Mutating a minibinder against an EthD domain-containing protein

The target is an EthD domain-containing protein from Coniochaeta sp. 2T2.1, with this sequence: MASSTAPPRPDKIVCSVSLLKRNPAMTLEEFYHHWEHIHAPLVKPWAERFKFVSYLQVHTTEAHKGGEPIGPEAPGTFVLGEYDGVAVIEAPSFEVFAAAFKDEYYVNTIEPDEWRFVDKKVGVLRARGDSKKII

Its site is mostly helical, with neighbouring loops. The 78-residue minibinder that faces it starts as: MEQKKTKYALKDEEEGITTEVNLLKLTNIRTGEAEYIMLVYIISEDDYEKDWYEITEKEYEDLKKILIELGFELIGEN

The predicted pose of the binder on its target:
Amino acid sequence: MASSTAPPRPDKIVCSVSLLKRNPAMTLEEFYHHWEHIHAPLVKPWAERFKFVSYLQVHTTEAHKGGEPIGPEAPGTFVLGEYDGVAVIEAPSFEVFAAAFKDEYYVNTIEPDEWRFVDKKVGVLRARGDSKKII
Amino acid sequence: MEQKKTKYALKDEEEGITTEVNLLKLTNIRTGEAEYIMLVYIISEDDYEKDWYEITEKEYEDLKKILIELGFELIGEN
């Protein structure tokens, strides 16, 4: 049985949701490989140092962009097929996010690596909020 | 893409402002074509601003000389 020594989850957690378009010089396959296997290992030590609660990548692959509706859809429902990924990051506060994004390692290592695989010229669609874990 | 990054900084100790410039060369590994990005950060005790600019190859090469002439210090390259 694996033993957890992780610290307790904070009572109040905030969330950043970022919708990404791939760098057009990459195929979708190259984008997901870079994101999961090159970029994520760079992010991990920084995320741990700043006590991020979670980091989730949603790979909105080609199959998901044109797939069948999950079920009966309400009028006006839209599927955002123009995005290639969603990054969901949880942290104890937005002050933590602000400090993390000013950090020398973020500026020198993580942000330049984003330019390798994300289309940063068209920008990132972002939502922020309070994180409420129901299950 | 393959990436080369070169970082410069200019510190104004009187005003407490640091300007950092990170020049990126991004090369498409299949075609060999490159694109060039300048990242600019303006940092003070209470404030932090950033911008980016797409630049030409000539501007990229010229900026490496111009930033030094303007007093920036080369602080990192890989």

The binder's strands lie across target P112, W115 and R116, with target K102, N108, E111 and K121 among the polar residues around them. All structures and outcomes here come from computation, and none reflects a measured affinity. Residues belong to the binder unless marked as the target's.

1. What does N22->D/L24->I do to the starting design? The mutant is predicted to bind far worse. On strand 2, N22 grazes target V107 and P112, while L24 rests against target P112 and W115. The mutant has no reliable placement. A new charge near a nonpolar patch or a reshaped side chain could be responsible, but their effects cannot be separated.

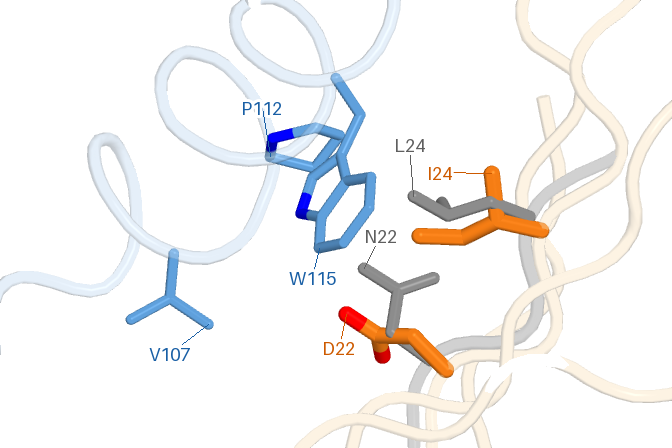
N22->D/L24->I is overlaid on the earlier pose, with old side chains gray, new ones orange, and target V107, P112 and W115 blue. Dashes in these pictures mark polar contacts in a single prediction; the description keeps to bonds found in a majority of the models.

2. How does Q3->W/I37->T fare? It underperforms badly in silico. Q3, on strand 1, hydrogen-bonds to the backbone of target P112, and I37, on strand 3, contacts target W115. Tryptophan may be too bulky to replace that glutamine, and threonine offers less nonpolar surface. Either could explain why no convincing complex emerges.

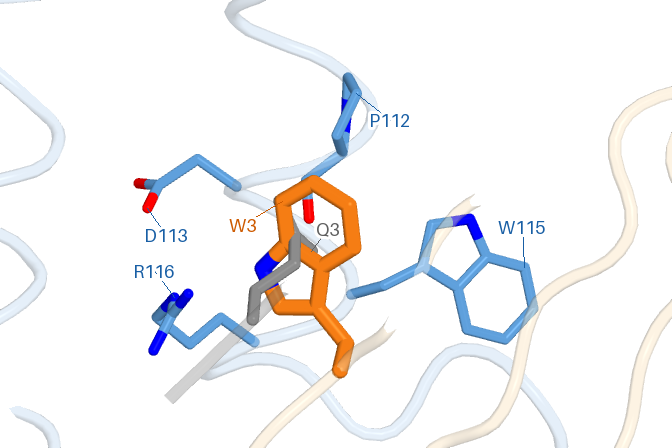
Q3->W is shown beside target P112, D113, W115 and R116.

3. Does L39->I make a difference? Predicted binding is about the same, so the starting design remains the running best. Both side chains reach target W115 from strand 3, suggesting that this contact tolerates either branching pattern.

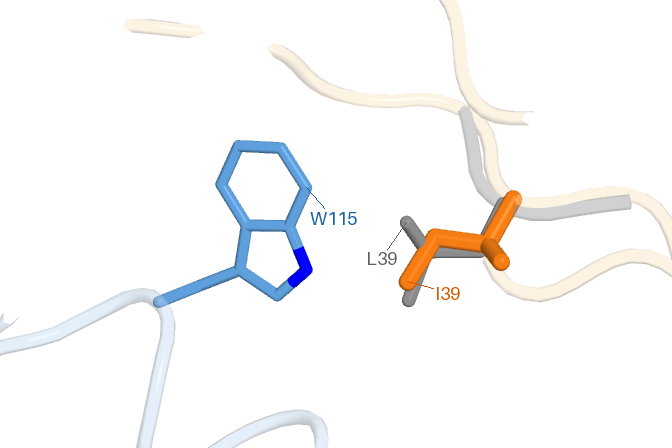
L39->I is shown with target W115.

4. What follows from K7->I? It is expected to enhance affinity and is carried forward. On strand 1, lysine hydrogen-bonds to target N108. Isoleucine gives up that bond but packs against both target N108 and P112. Elsewhere, I43 and the backbones of S44 and E45 engage target K102, while N28 leaves target A25. The added contacts plausibly outweigh the losses.

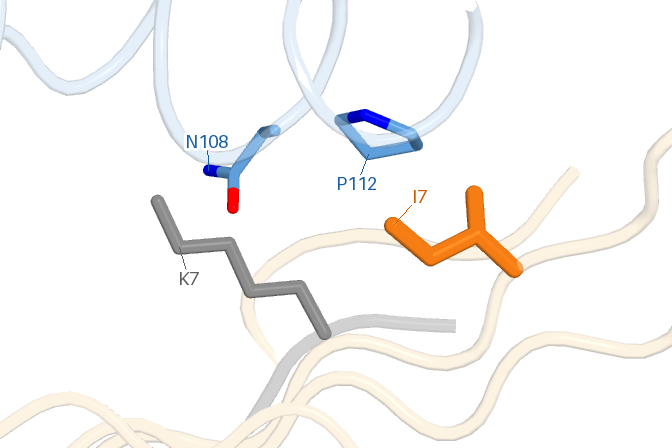
K7->I is shown near target N108 and P112, with the old binder overlaid on the new pose.

5. How does D47->L compare with the running best? Predicted affinity is essentially unchanged, and the mutation is not kept. Both residues merely brush target K102 from strand 4, so their chemistry probably matters little to the interface.

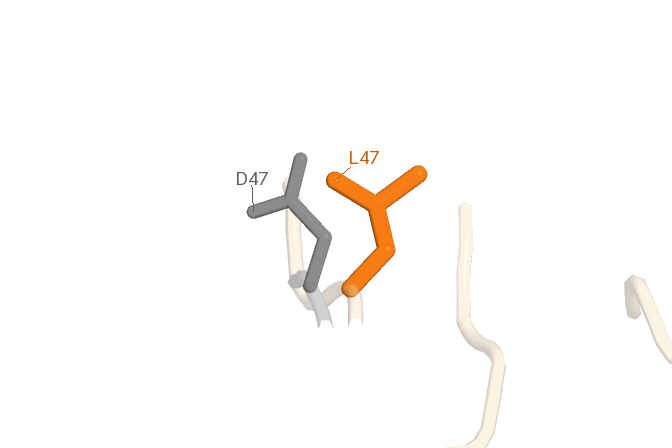
D47->L is shown with no target residue close enough to draw.

6. What is the effect of K11->V? It is predicted to diminish binding sharply. K11, on strand 1, forms a salt bridge with target E104. Valine cannot supply that charge, which may be why the mutant lacks a dependable pose.

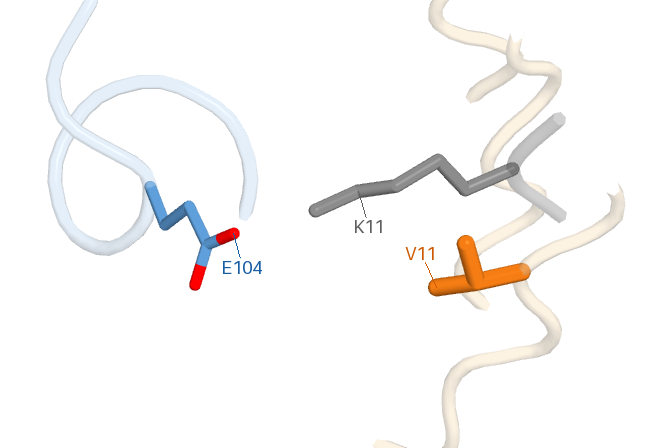
K11->V is shown with target E104.

7. What happens with I43->A? The mutant is predicted to bind worse. I43, on strand 3, leans on target K102, whereas alanine makes no lasting contact. The backbone hydrogen bonds from S44 and E45 to that lysine also disappear, and a new bond from E20 to target N108 apparently fails to compensate.

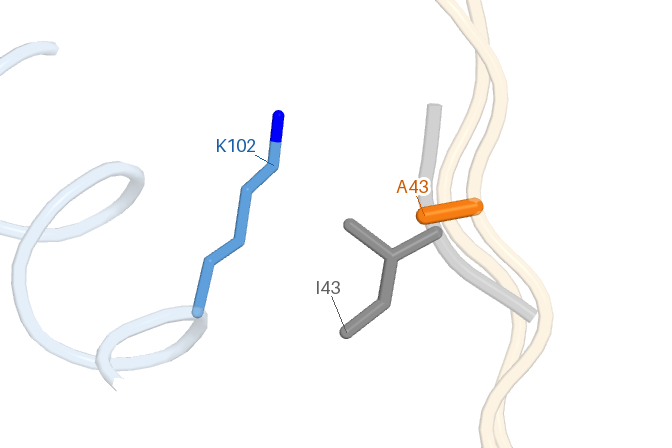
I43->A is shown with target K102.

8. And S44->A, one residue along? It is predicted to destabilize the complex severely, leaving its arrangement uncertain. S44 bonds to target K102 through its backbone, which alanine retains, so the contacts do not explain this result.

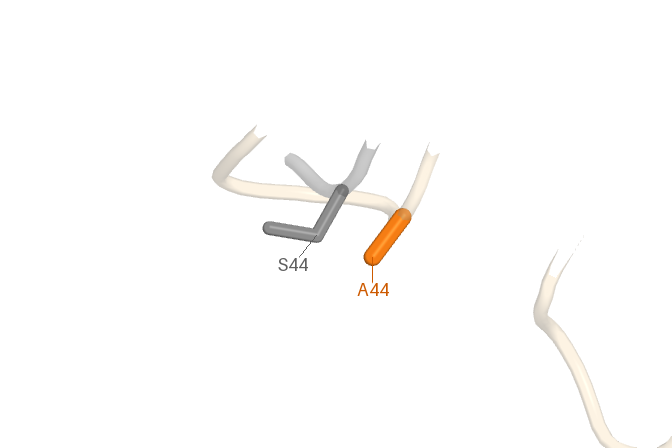
S44->A is shown without target residues, as none lies close enough.

9. Where does K50->N leave the design? It is expected to reduce affinity greatly. From strand 4, K50 lies against target E111 and forms a salt bridge with it, despite the like charge of target K120 nearby. The mutant cannot be placed reliably, but short, neutral asparagine presumably sacrifices both reach and attraction.

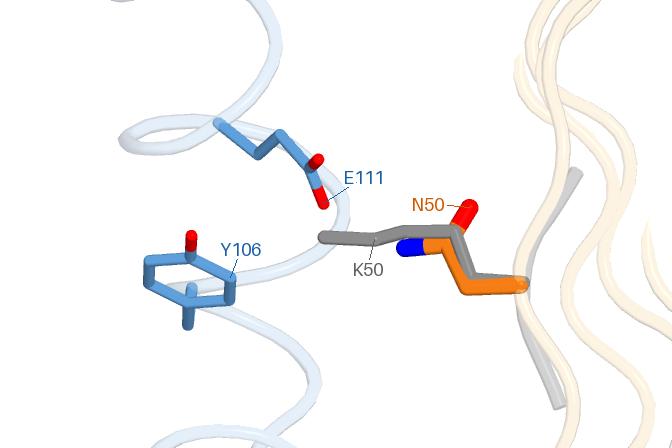
K50->N is overlaid on the earlier pose near target Y106 and E111.

10. How does the design respond to L26->K? It underperforms by a wide margin in silico. L26, on strand 2, nestles against target W115 and R116. Lysine would bring a positive charge into that packed spot beside an arginine, a likely reason that no clear binding mode appears.

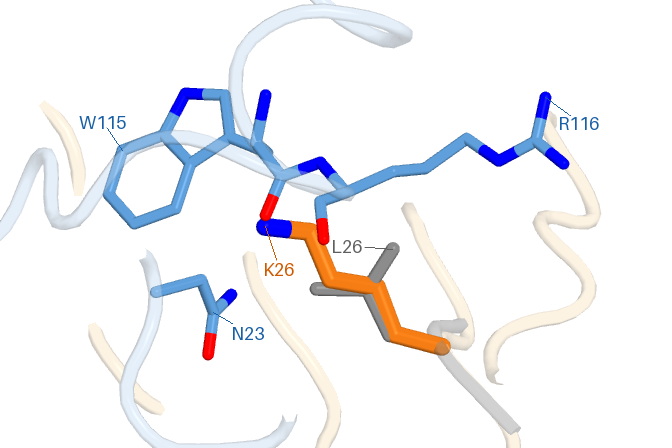
L26->K is overlaid on the earlier pose near target N23, W115 and R116.

11. What comes of Y60->K/I75->K? The pair is predicted to bind much worse, with no trustworthy pose. Y60, in helix 1, has no consistent target contact, and I75, on strand 5, only skims target E104 and N108. These contacts explain little, though replacing two largely hydrophobic residues with lysines might disturb the binder's fold.

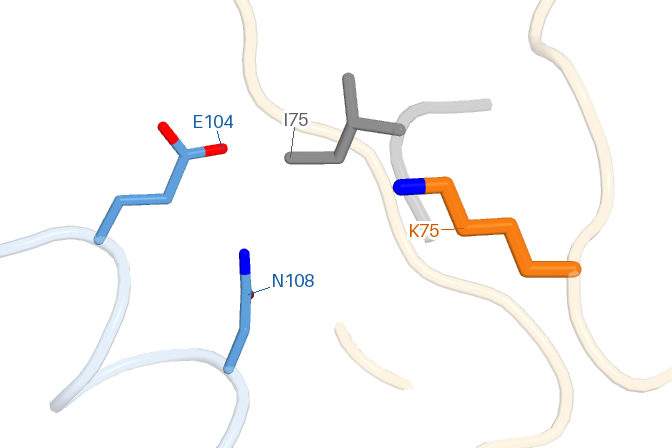
I75->K is overlaid on the earlier pose near target E104 and N108.

12. What does the charge reversal E2->K do? It is predicted to diminish binding drastically, and the mutant's position is unresolved. E2, on strand 1, has only marginal contact with target E30. Lysine might seem a better partner for that glutamate, so simple charge pairing does not account for the outcome.

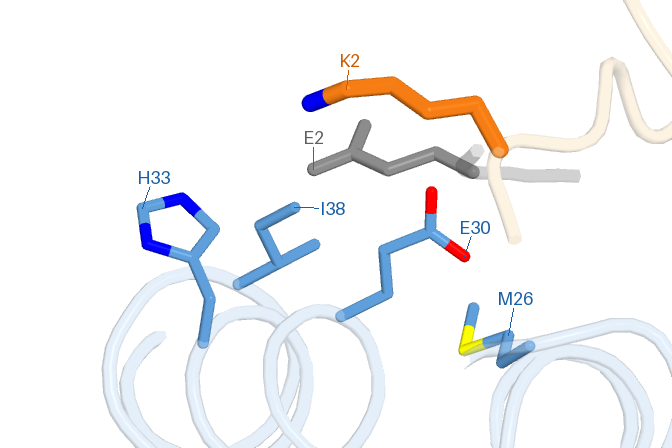
E2->K is overlaid on the earlier pose near target M26, E30, H33 and I38.

13. How does L39->G/D47->E perform? It is expected to reduce affinity steeply, and no credible pose results. Glycine removes a side chain that meets target W115 and can loosen a strand, while D47 scarcely reaches target K102. Glycine is the likelier cause, although neither mutation is tested alone.

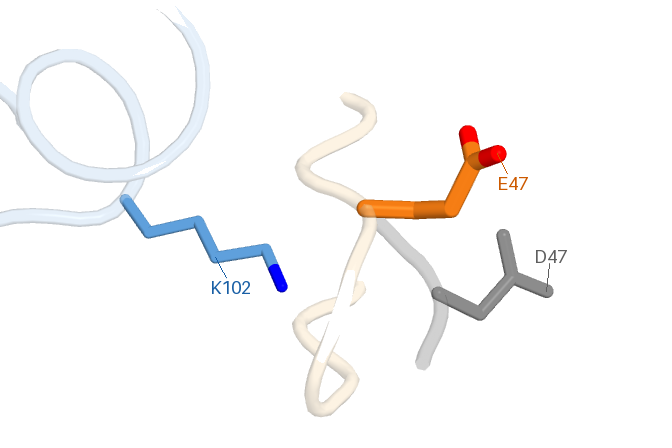
D47->E is overlaid on the earlier pose near target K102.

14. What about Q3->M/Y41->F? It is predicted to destabilize the complex greatly. In the running best, Q3 touches target A25 and makes a backbone hydrogen bond to target R116. Y41, on strand 3, contacts target V107 and hydrogen-bonds to target E111. Both mutations remove polar groups, but with two changes and no reliable pose, neither can be singled out.

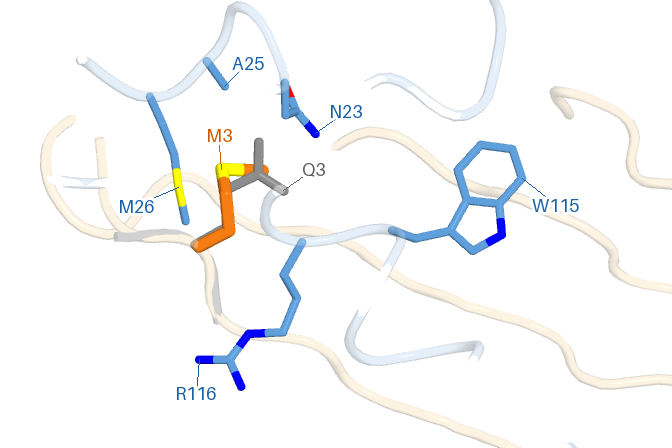
Q3->M is overlaid on the earlier pose near target N23, A25, M26, W115 and R116.

15. What about E20->Y/Y41->F? It outperforms the running best in silico, and both mutations are kept. On strand 2, E20 hardly meets target V107 and N108, whereas Y20 packs against target E104 and V107 and hydrogen-bonds to the former. F41 loses the bond to target E111 and sits against target K102 and V107. Among other shifts, A9 now touches target N108 and T6 bonds to target R116. Broader aromatic packing may help, but the credit belongs to the pair. The Y41 hydroxyl appears dispensable here.

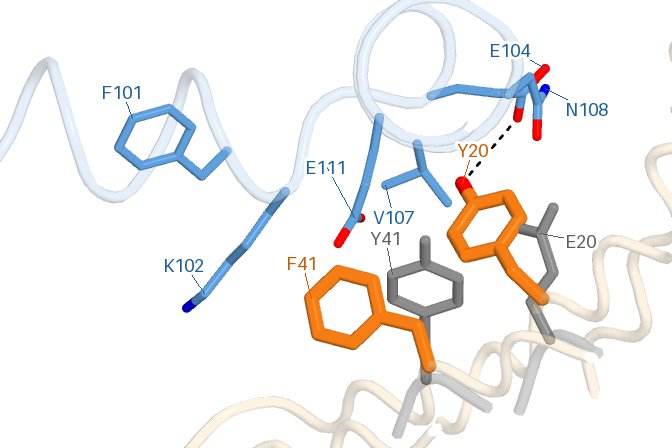
E20->Y/Y41->F is shown with target F101, K102, E104, V107, N108 and E111.

16. What results from A9->V? It is predicted to boost binding and is retained. On strand 1, A9 touches target N108, yet V9 has no persistent target contact. M1 gains contacts with target N23, A25 and R116, while the T6 bond, the I7 contact with target P112 and the K11 salt bridge are lost. Local contacts do not explain the gain, though valine's preference for strands may contribute. Losing that bridge here also suggests that it is not the whole explanation for K11->V.

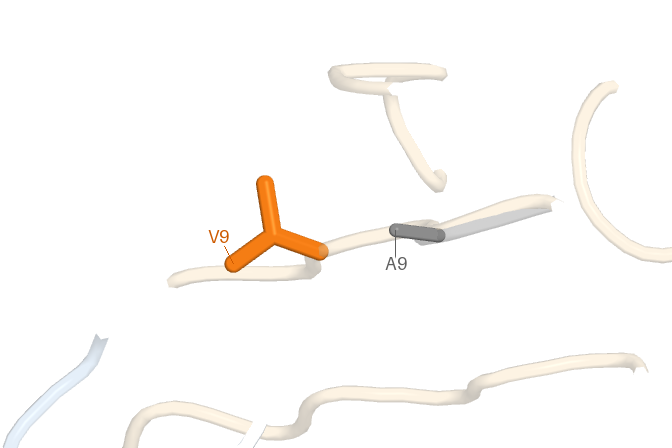
A9->V is shown with the old binder overlaid on the new pose and no target residue near enough to draw.

The best design overall carries K7->I/A9->V/E20->Y/Y41->F and is predicted to bind far better than the start, with a confidently modelled interface. Its sequence is: MEQKKTIYVLKDEEEGITTYVNLLKLTNIRTGEAEYIMLVFIISEDDYEKDWYEITEKEYEDLKKILIELGFELIGEN

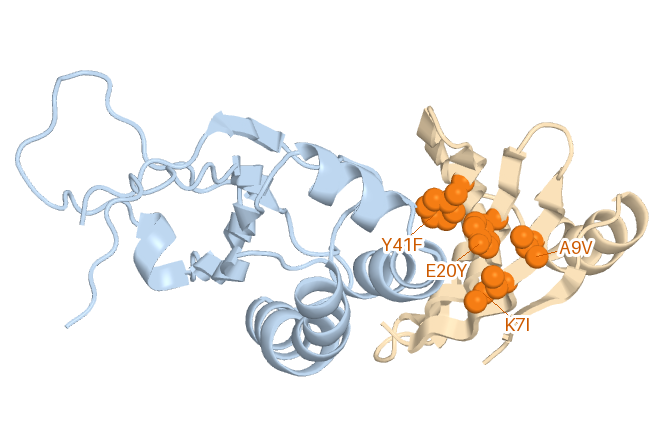
The final complex shows the target in pale blue, the binder in pale orange and the mutated side chains as orange spheres.

For this target, the predictions favor a hydrophobic cluster around target W115, supplied by L24, L26, I37, L39 and W52, with isoleucine also tolerated at position 39. They favor aromatic residues paired at positions 20 and 41 around target V107, isoleucine at 7 against target N108, and valine at 9. Target K102 suits a substantial nonpolar side chain at 43, alongside backbone bonds from S44 and E45.

Polar contacts complete the modelled interface. M1, Q3 and K5 hydrogen-bond to target R116, P112 and N108, respectively. Salt bridges link K50 to target E111, R30 to target E30, and E35 and E54 to target K121.

The predictions argue against a positive charge at 26, a small side chain at 43 and a short, neutral one at 50. They also favor keeping E2, K11 and S44, where substitutions cost more than the contacts would suggest.